# Designing a minibinder against Rpo11

The target was DNA-directed RNA polymerase subunit Rpo11 from Thermoplasma acidophilum.

Target sequence: MQRERTAESSLRVISKEKNSITVEMINYDNTLLRTLVEEILKDDQVDEARYYIKHPVIDNPQIYVRVKSGKPQSAIKRAVRKLSKLYEDLGTQFQKEFQRYESDHMIKAVE

Starting binder: SMSKEEIQDQIAEKIKEIGESKDEKEVDRLAAEIADLMRELGGYSEEQIQLFVLRLKLPLFLN

Folding the sequences together gives this model.
Amino acid sequence: MQRERTAESSLRVISKEKNSITVEMINYDNTLLRTLVEEILKDDQVDEARYYIKHPVIDNPQIYVRVKSGKPQSAIKRAVRKLSKLYEDLGTQFQKEFQRYESDHMIKAVE
Amino acid sequence: SMSKEEIQDQIAEKIKEIGESKDEKEVDRLAAEIADLMRELGGYSEEQIQLFVLRLKLPLFLN
């Protein structure tokens, strides 16, 4: 029993402007994306965030974020970090490597 | 079958590989493998797995 398993999840920037970004979310769960948009909207710097899918059968969903100041992608990154802190510890070994990864790629907490 | 410790070690190695990768498709593949390893490890919901993998991808795909 061999099944072709999983189209890999991916991100693609559709448009990027000074205060807004639109990102295509390929093969992500819709419940997760709605939760992410709700978290993004809690950010005081976010003017607008929405989940959008033009043709559900053909197109992937998109997330649009517009901010008052700073970078809209940073608002997305902060929201994901806040959501992931709601979950249990992921284990000591890969938690160490993940902390190193975050430090090396300058993933910042809400500062 | 792998032990839980071996699964965690493989996840850690793949996180390192993601940090060294210059190929978005390689990153997507490695992230999918991490997700599968986390499913095998157990104790995480699909939402938890997807958020963790997304945290790995965001610095490389956005900015």

All structures and outcomes below are a structural model's predictions, plausible but untested by experiment.

Round 1. The combination I15T, R55K and P59S was predicted to be probably harmful. In the starting binder, Ile15 of helix 1 lay against target Phe94, Glu97, Phe98 and Tyr101. On helix 3, Arg55 formed a salt bridge with target Glu102, and Pro59 met target Tyr101 and His105. The mutant could not be placed reliably, so damage to these contacts was only a possible explanation. The starting design remained the parent.

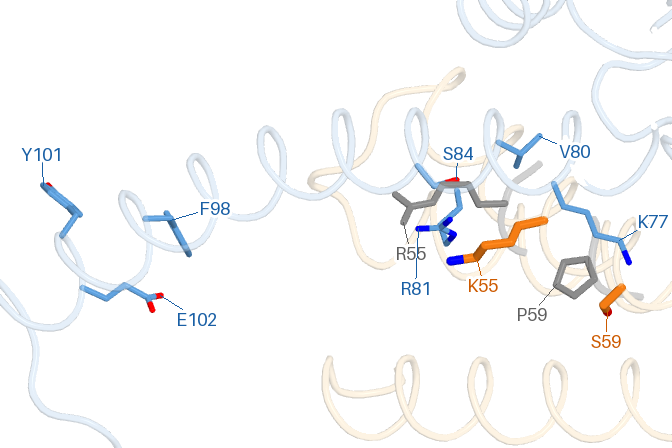
R55K and P59S, with old side chains gray, new ones orange and target residues, including Ser84, Tyr101 and Glu102, blue. Throughout, dashed lines are the polar contacts of just the one model drawn; a bond that most other predictions lack is treated as absent in the text.

Round 2. Together, A12K, Y44V and Q48V were predicted to be neutral, and were not kept. Lys12 touched target Gln93 in place of Glu97. In the binder's loop, Val44 lacked the tyrosine's hydrogen bond to the backbone of target Leu90 but reached Met1 and Asp89, while Val48 extended from target Tyr87 to Glu88 and Asp89. Binder Ile15 lost much of its packing, so gains and losses may have cancelled.

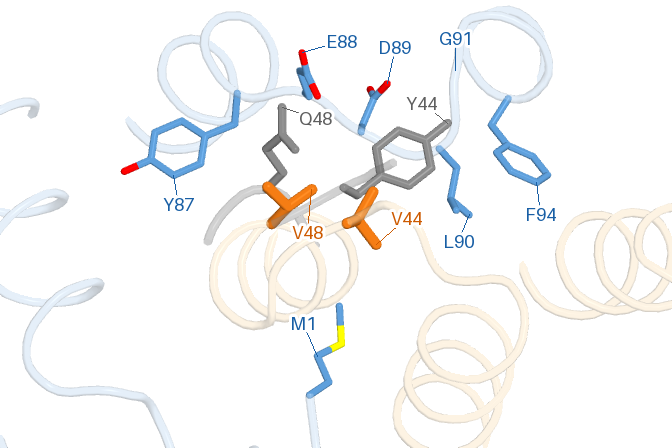
Y44V and Q48V near target Tyr87, Glu88, Asp89 and Leu90.

Round 3. The set Y44F, R55K and P59S scored below the parent and was dropped. Phenylalanine lacks the hydroxyl through which Tyr44 bonded to target Leu90, and the other mutations again altered the residues facing target Tyr101 and Glu102. With no dependable model of the complex, the cause could not be traced.

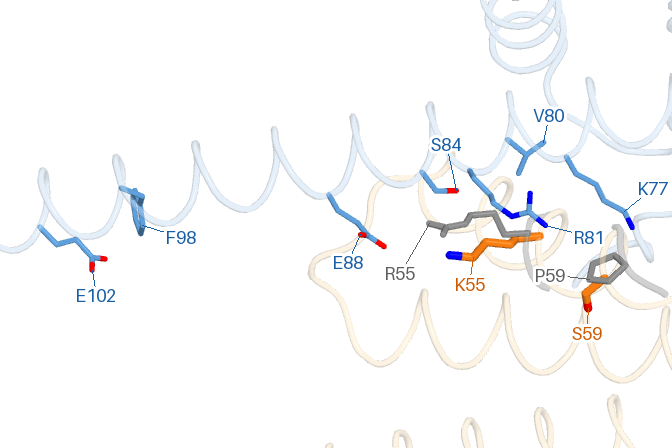
R55K and P59S near target Lys77, Ser84, Glu88 and Glu102.

Round 4. L51I with K57Q, both on helix 3, was predicted to strengthen binding. Ile51 stayed against target Leu32, Leu83 and Tyr87, exchanging Ser84 for the nonpolar Val80. Gln57 preserved the lysine's hydrogen bond to the backbone of target Ser9 and added one to Tyr28, and binder Gln50 gained a bond to the backbone of target Asp29. An amide can both donate and accept hydrogen bonds, which may suit this polar spot, but neither mutation was tested alone. The double mutant became the parent.

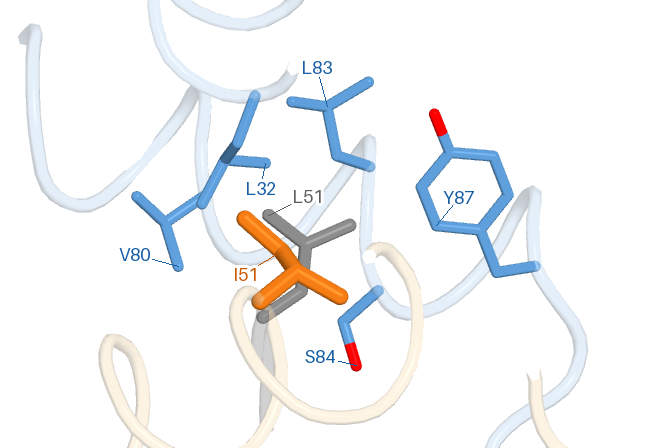
L51I among target Leu32, Val80, Leu83, Ser84 and Tyr87.

Round 5. A variant carrying Y44F, P59S and F61H scored level with the parent, which was retained. The binder shifted, and position 44 moved from target Leu90 to Phe94, Gln95 and Phe98. Ser59 only grazed target Lys77, whereas proline had rested on Tyr101 and His105. His61 traded the phenylalanine's broad contact with the target's strands for packing and a backbone hydrogen bond at Leu11.

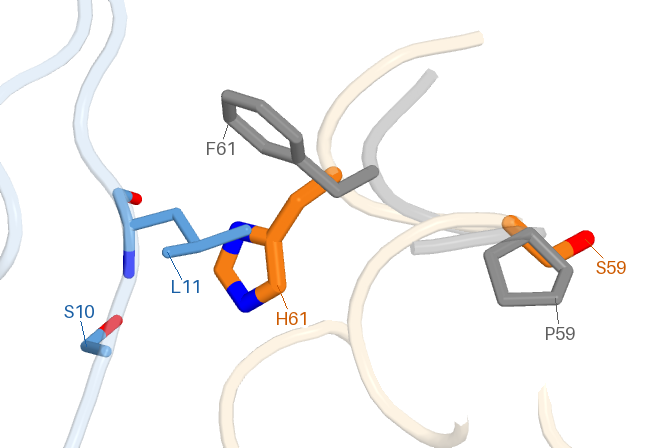
F61H and P59S with target Ser10 and Leu11, the old binder superimposed on the new pose.

Round 6. The pair A12L and Q57Y was disfavored by the calculation and discarded. Leu12 made fuller contact with target Phe94 and Glu97 than alanine had. Tyr57, however, leaned on target Ser10 without the glutamine's hydrogen bonds to Ser9 and Tyr28. Losing those bonds plausibly outweighed the added packing on helix 1.

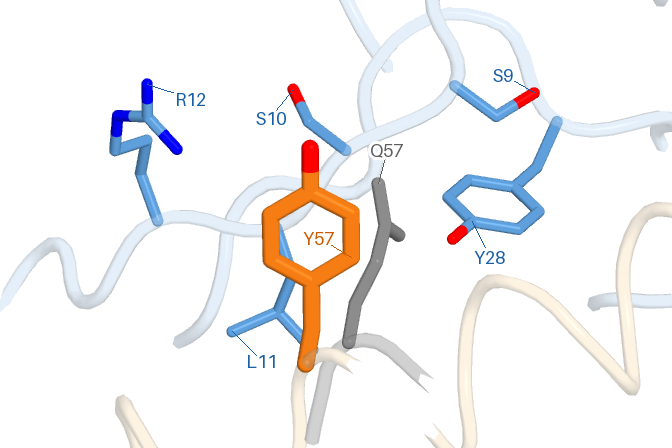
Q57Y beside target Ser9, Ser10, Leu11 and Tyr28.

Round 7. D9E, R55K and F61H were jointly predicted to be beneficial, and all were carried forward. Position 9 of helix 1 had no stable target contact before or after. Arg55 had paired with target Glu102 but also sat near the positive Arg81, while Lys55 merely brushed Val80 and Ser84. His61 again bonded to the backbone of target Leu11, as a phenylalanine ring cannot, and binder Asp28 regained a bond to target Ser10. These bonds or reduced charge repulsion may have helped, though their shares could not be separated.

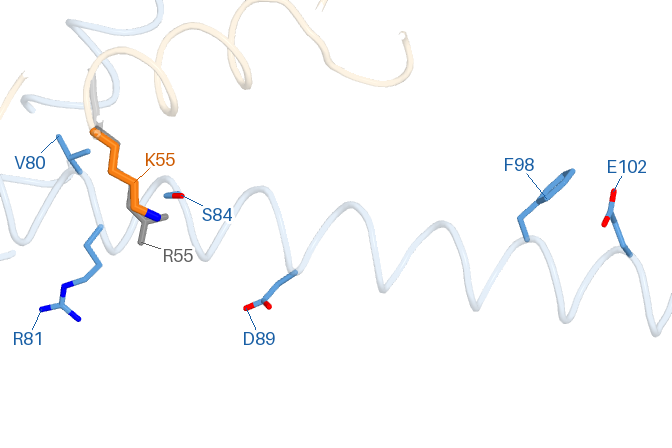
R55K with target Val80, Arg81, Ser84 and Glu102.

Round 8. I51Y with Q57W was predicted to weaken binding greatly, and the parent stood. Tyr51 left target Val80 and reached Leu32 and Thr35, bonding to the Leu32 backbone. Trp57 covered target Ser9 through Leu11 and Tyr28 but made none of the glutamine's hydrogen bonds. The binder moved, and its Gln50 lost bonds to the backbone of target Asn27 and Asp29. The large rings probably kept helix 3 from seating as before.

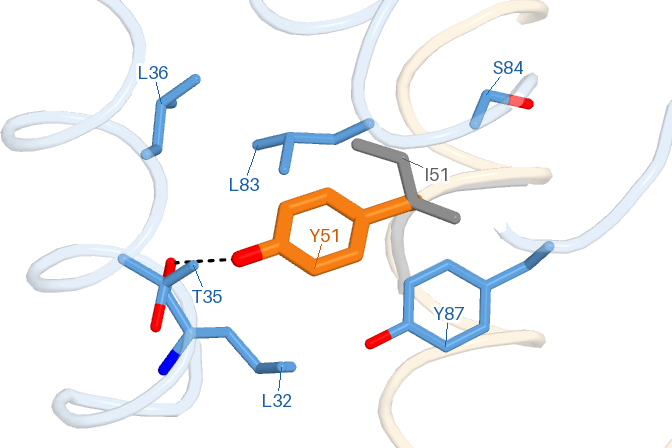
I51Y among target Leu32, Thr35, Leu83 and Tyr87, the old binder superimposed on the new pose.

Round 9. D28S, on helix 2, was predicted to be neutral and was not adopted. Serine removed a negative charge near target Glu8, kept the hydrogen bond to Ser10 and added one to the Ser9 backbone. Meanwhile, binder Gln57 lost a bond to target Ser9 and binder His61 lost its bond to target Leu11, perhaps offsetting the local gain.

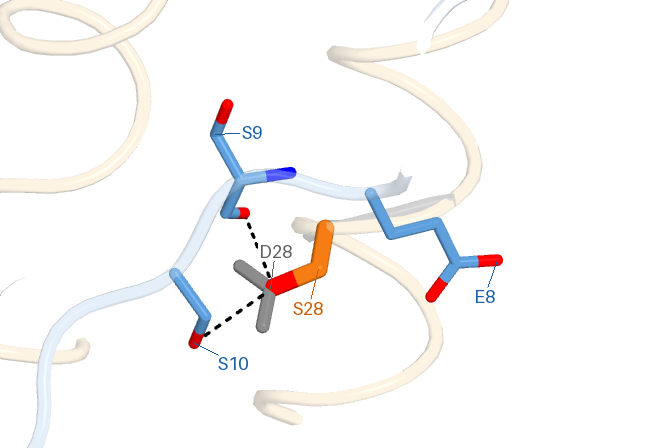
D28S beside target Glu8, Ser9 and Ser10, the old binder superimposed on the new pose.

Round 10. A32H scored about the same as the parent and was set aside. Like alanine, this helix 2 histidine touched target Glu8, and it also bonded to the backbone of Thr6. Both lie in a loop near the target's N terminus, where an extra bond may do little more than replace one to water.

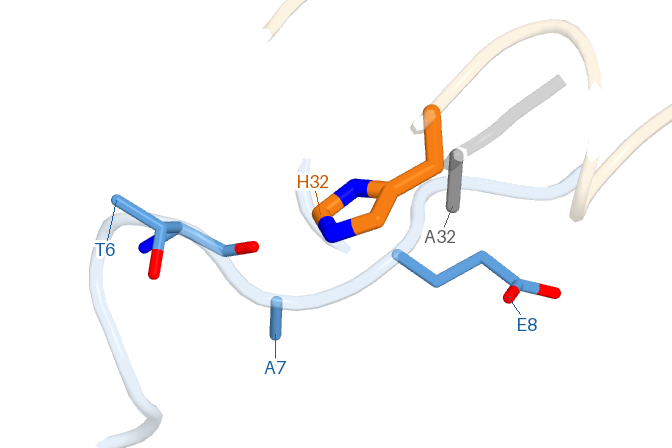
A32H next to target Thr6, Ala7 and Glu8.

Round 11. The combination Q57K, P59S and N63P was predicted to be harmless but no improvement, leaving the parent unchanged. Lys57 bonded to target Tyr28 and the Ser9 backbone, as glutamine had. Ser59 lost the proline's faint contact with target Lys77, and the terminal Pro63 preserved a backbone bond to target Gln73. Although the binder shifted, the result suggested that either long polar side chain could serve at position 57.

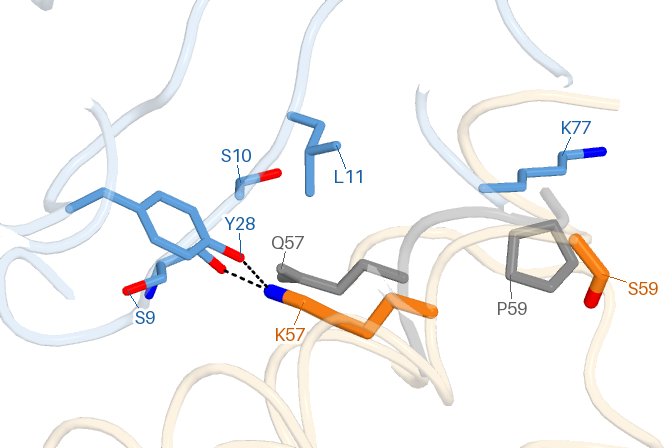
Q57K and P59S with target Ser9, Leu11, Tyr28 and Lys77.

Round 12. D36Q with P59V was neither favored nor disfavored by the calculation, and was not kept. Gln36 on helix 2 gave up the aspartate's hydrogen bond to target Thr6. Val59 found no lasting partner in the shifted complex, where proline had skimmed target Lys77. Neither original contact appeared essential.

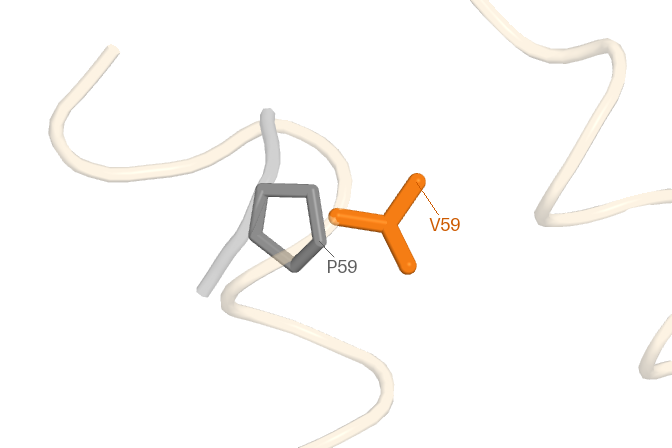
P59V, the old binder superimposed on the new pose, with no target residue near enough to draw.

Round 13. E47M was predicted to strengthen binding and gave the next parent. Near the start of helix 3, Glu47 had touched only target Tyr87. Methionine kept that contact and extended to Thr31 and Leu32. As the sole mutation it earned the credit, probably because a flexible nonpolar chain suits this largely hydrophobic patch better than a carboxylate, which is costly to remove from water.

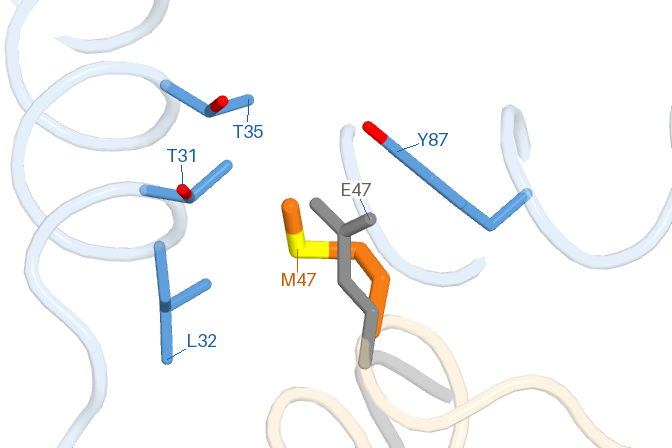
E47M with target Thr31, Leu32, Thr35 and Tyr87.

Round 14. Q48E and Q50E together were predicted to be deleterious and were rejected. Gln48 had lain against target Tyr87 and bonded to its backbone, but Glu48 hardly reached it. Glu50 retained the bond to the backbone of target Asp29, yet lost contact with Tyr28 and brought a negative charge close to Asp29. Repulsion, the loss of an amide donor at position 48, or both could explain the result.

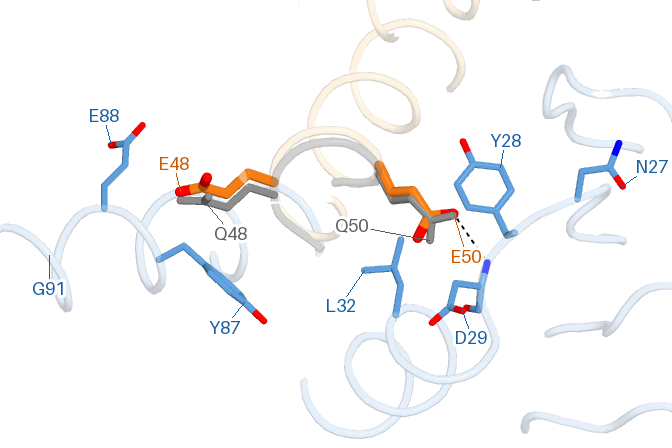
Q50E and Q48E near target Tyr28, Asp29, Leu32 and Tyr87.

Round 15. A35M scored on a par with the parent and was not retained. Ala35 on helix 2 had no consistent target contact, and the longer methionine only just reached target Thr6 and Ser9. These small polar residues probably offered it little surface to bury against.

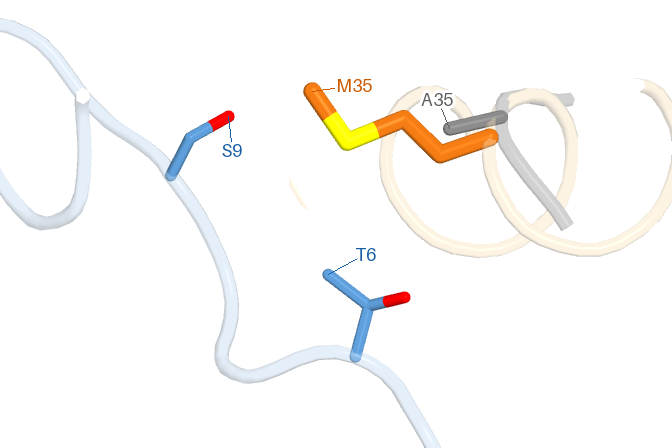
A35M near target Thr6 and Ser9.

The best design came from round 13. It carried D9E, E47M, L51I, R55K, K57Q and F61H, scored far above the starting binder and had a confidently predicted interface.

Final binder: SMSKEEIQEQIAEKIKEIGESKDEKEVDRLAAEIADLMRELGGYSEMQIQIFVLKLQLPLHLN

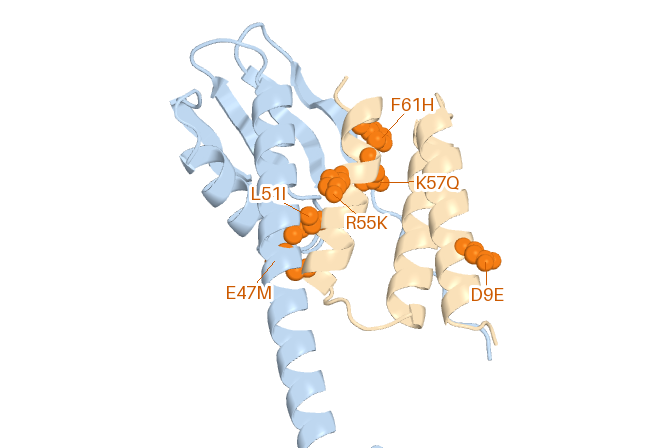
The final complex, with the target pale blue, the binder pale orange and side chains that differ from the start as orange spheres.

The predictions favored an interface carried by binder helix 3, with helix 1 no longer in steady contact. Its nonpolar face used aliphatic side chains: Met47 against target Thr31, Leu32 and Tyr87, and Ile51 against target Leu83 and Tyr87. Binder Leu54, Leu58 and Leu62 continued this face across target Leu11, Val23, Ile76 and Val80, although they were never varied.

Around that face, the calculation favored uncharged hydrogen-bonding groups that could reach the target's backbone. Binder Gln48, Gln50, Gln57 and His61 bonded to target Tyr87, Asp29, Ser9 and Leu11, respectively, and Lys55 bonded to target Ser84 in the final model. Ile51, Lys55, Gln57 and His61 were supported only in combinations, and context mattered: Lys55 with Ser59 appeared in disfavored variants of the starting design but was tolerated in round 11.

The predictions argued against large aromatic residues at binder position 57, especially with another at 51, and against paired acidic residues at 48 and 50. Extra contacts between helix 2 and the target's N-terminal loop brought no predicted gain.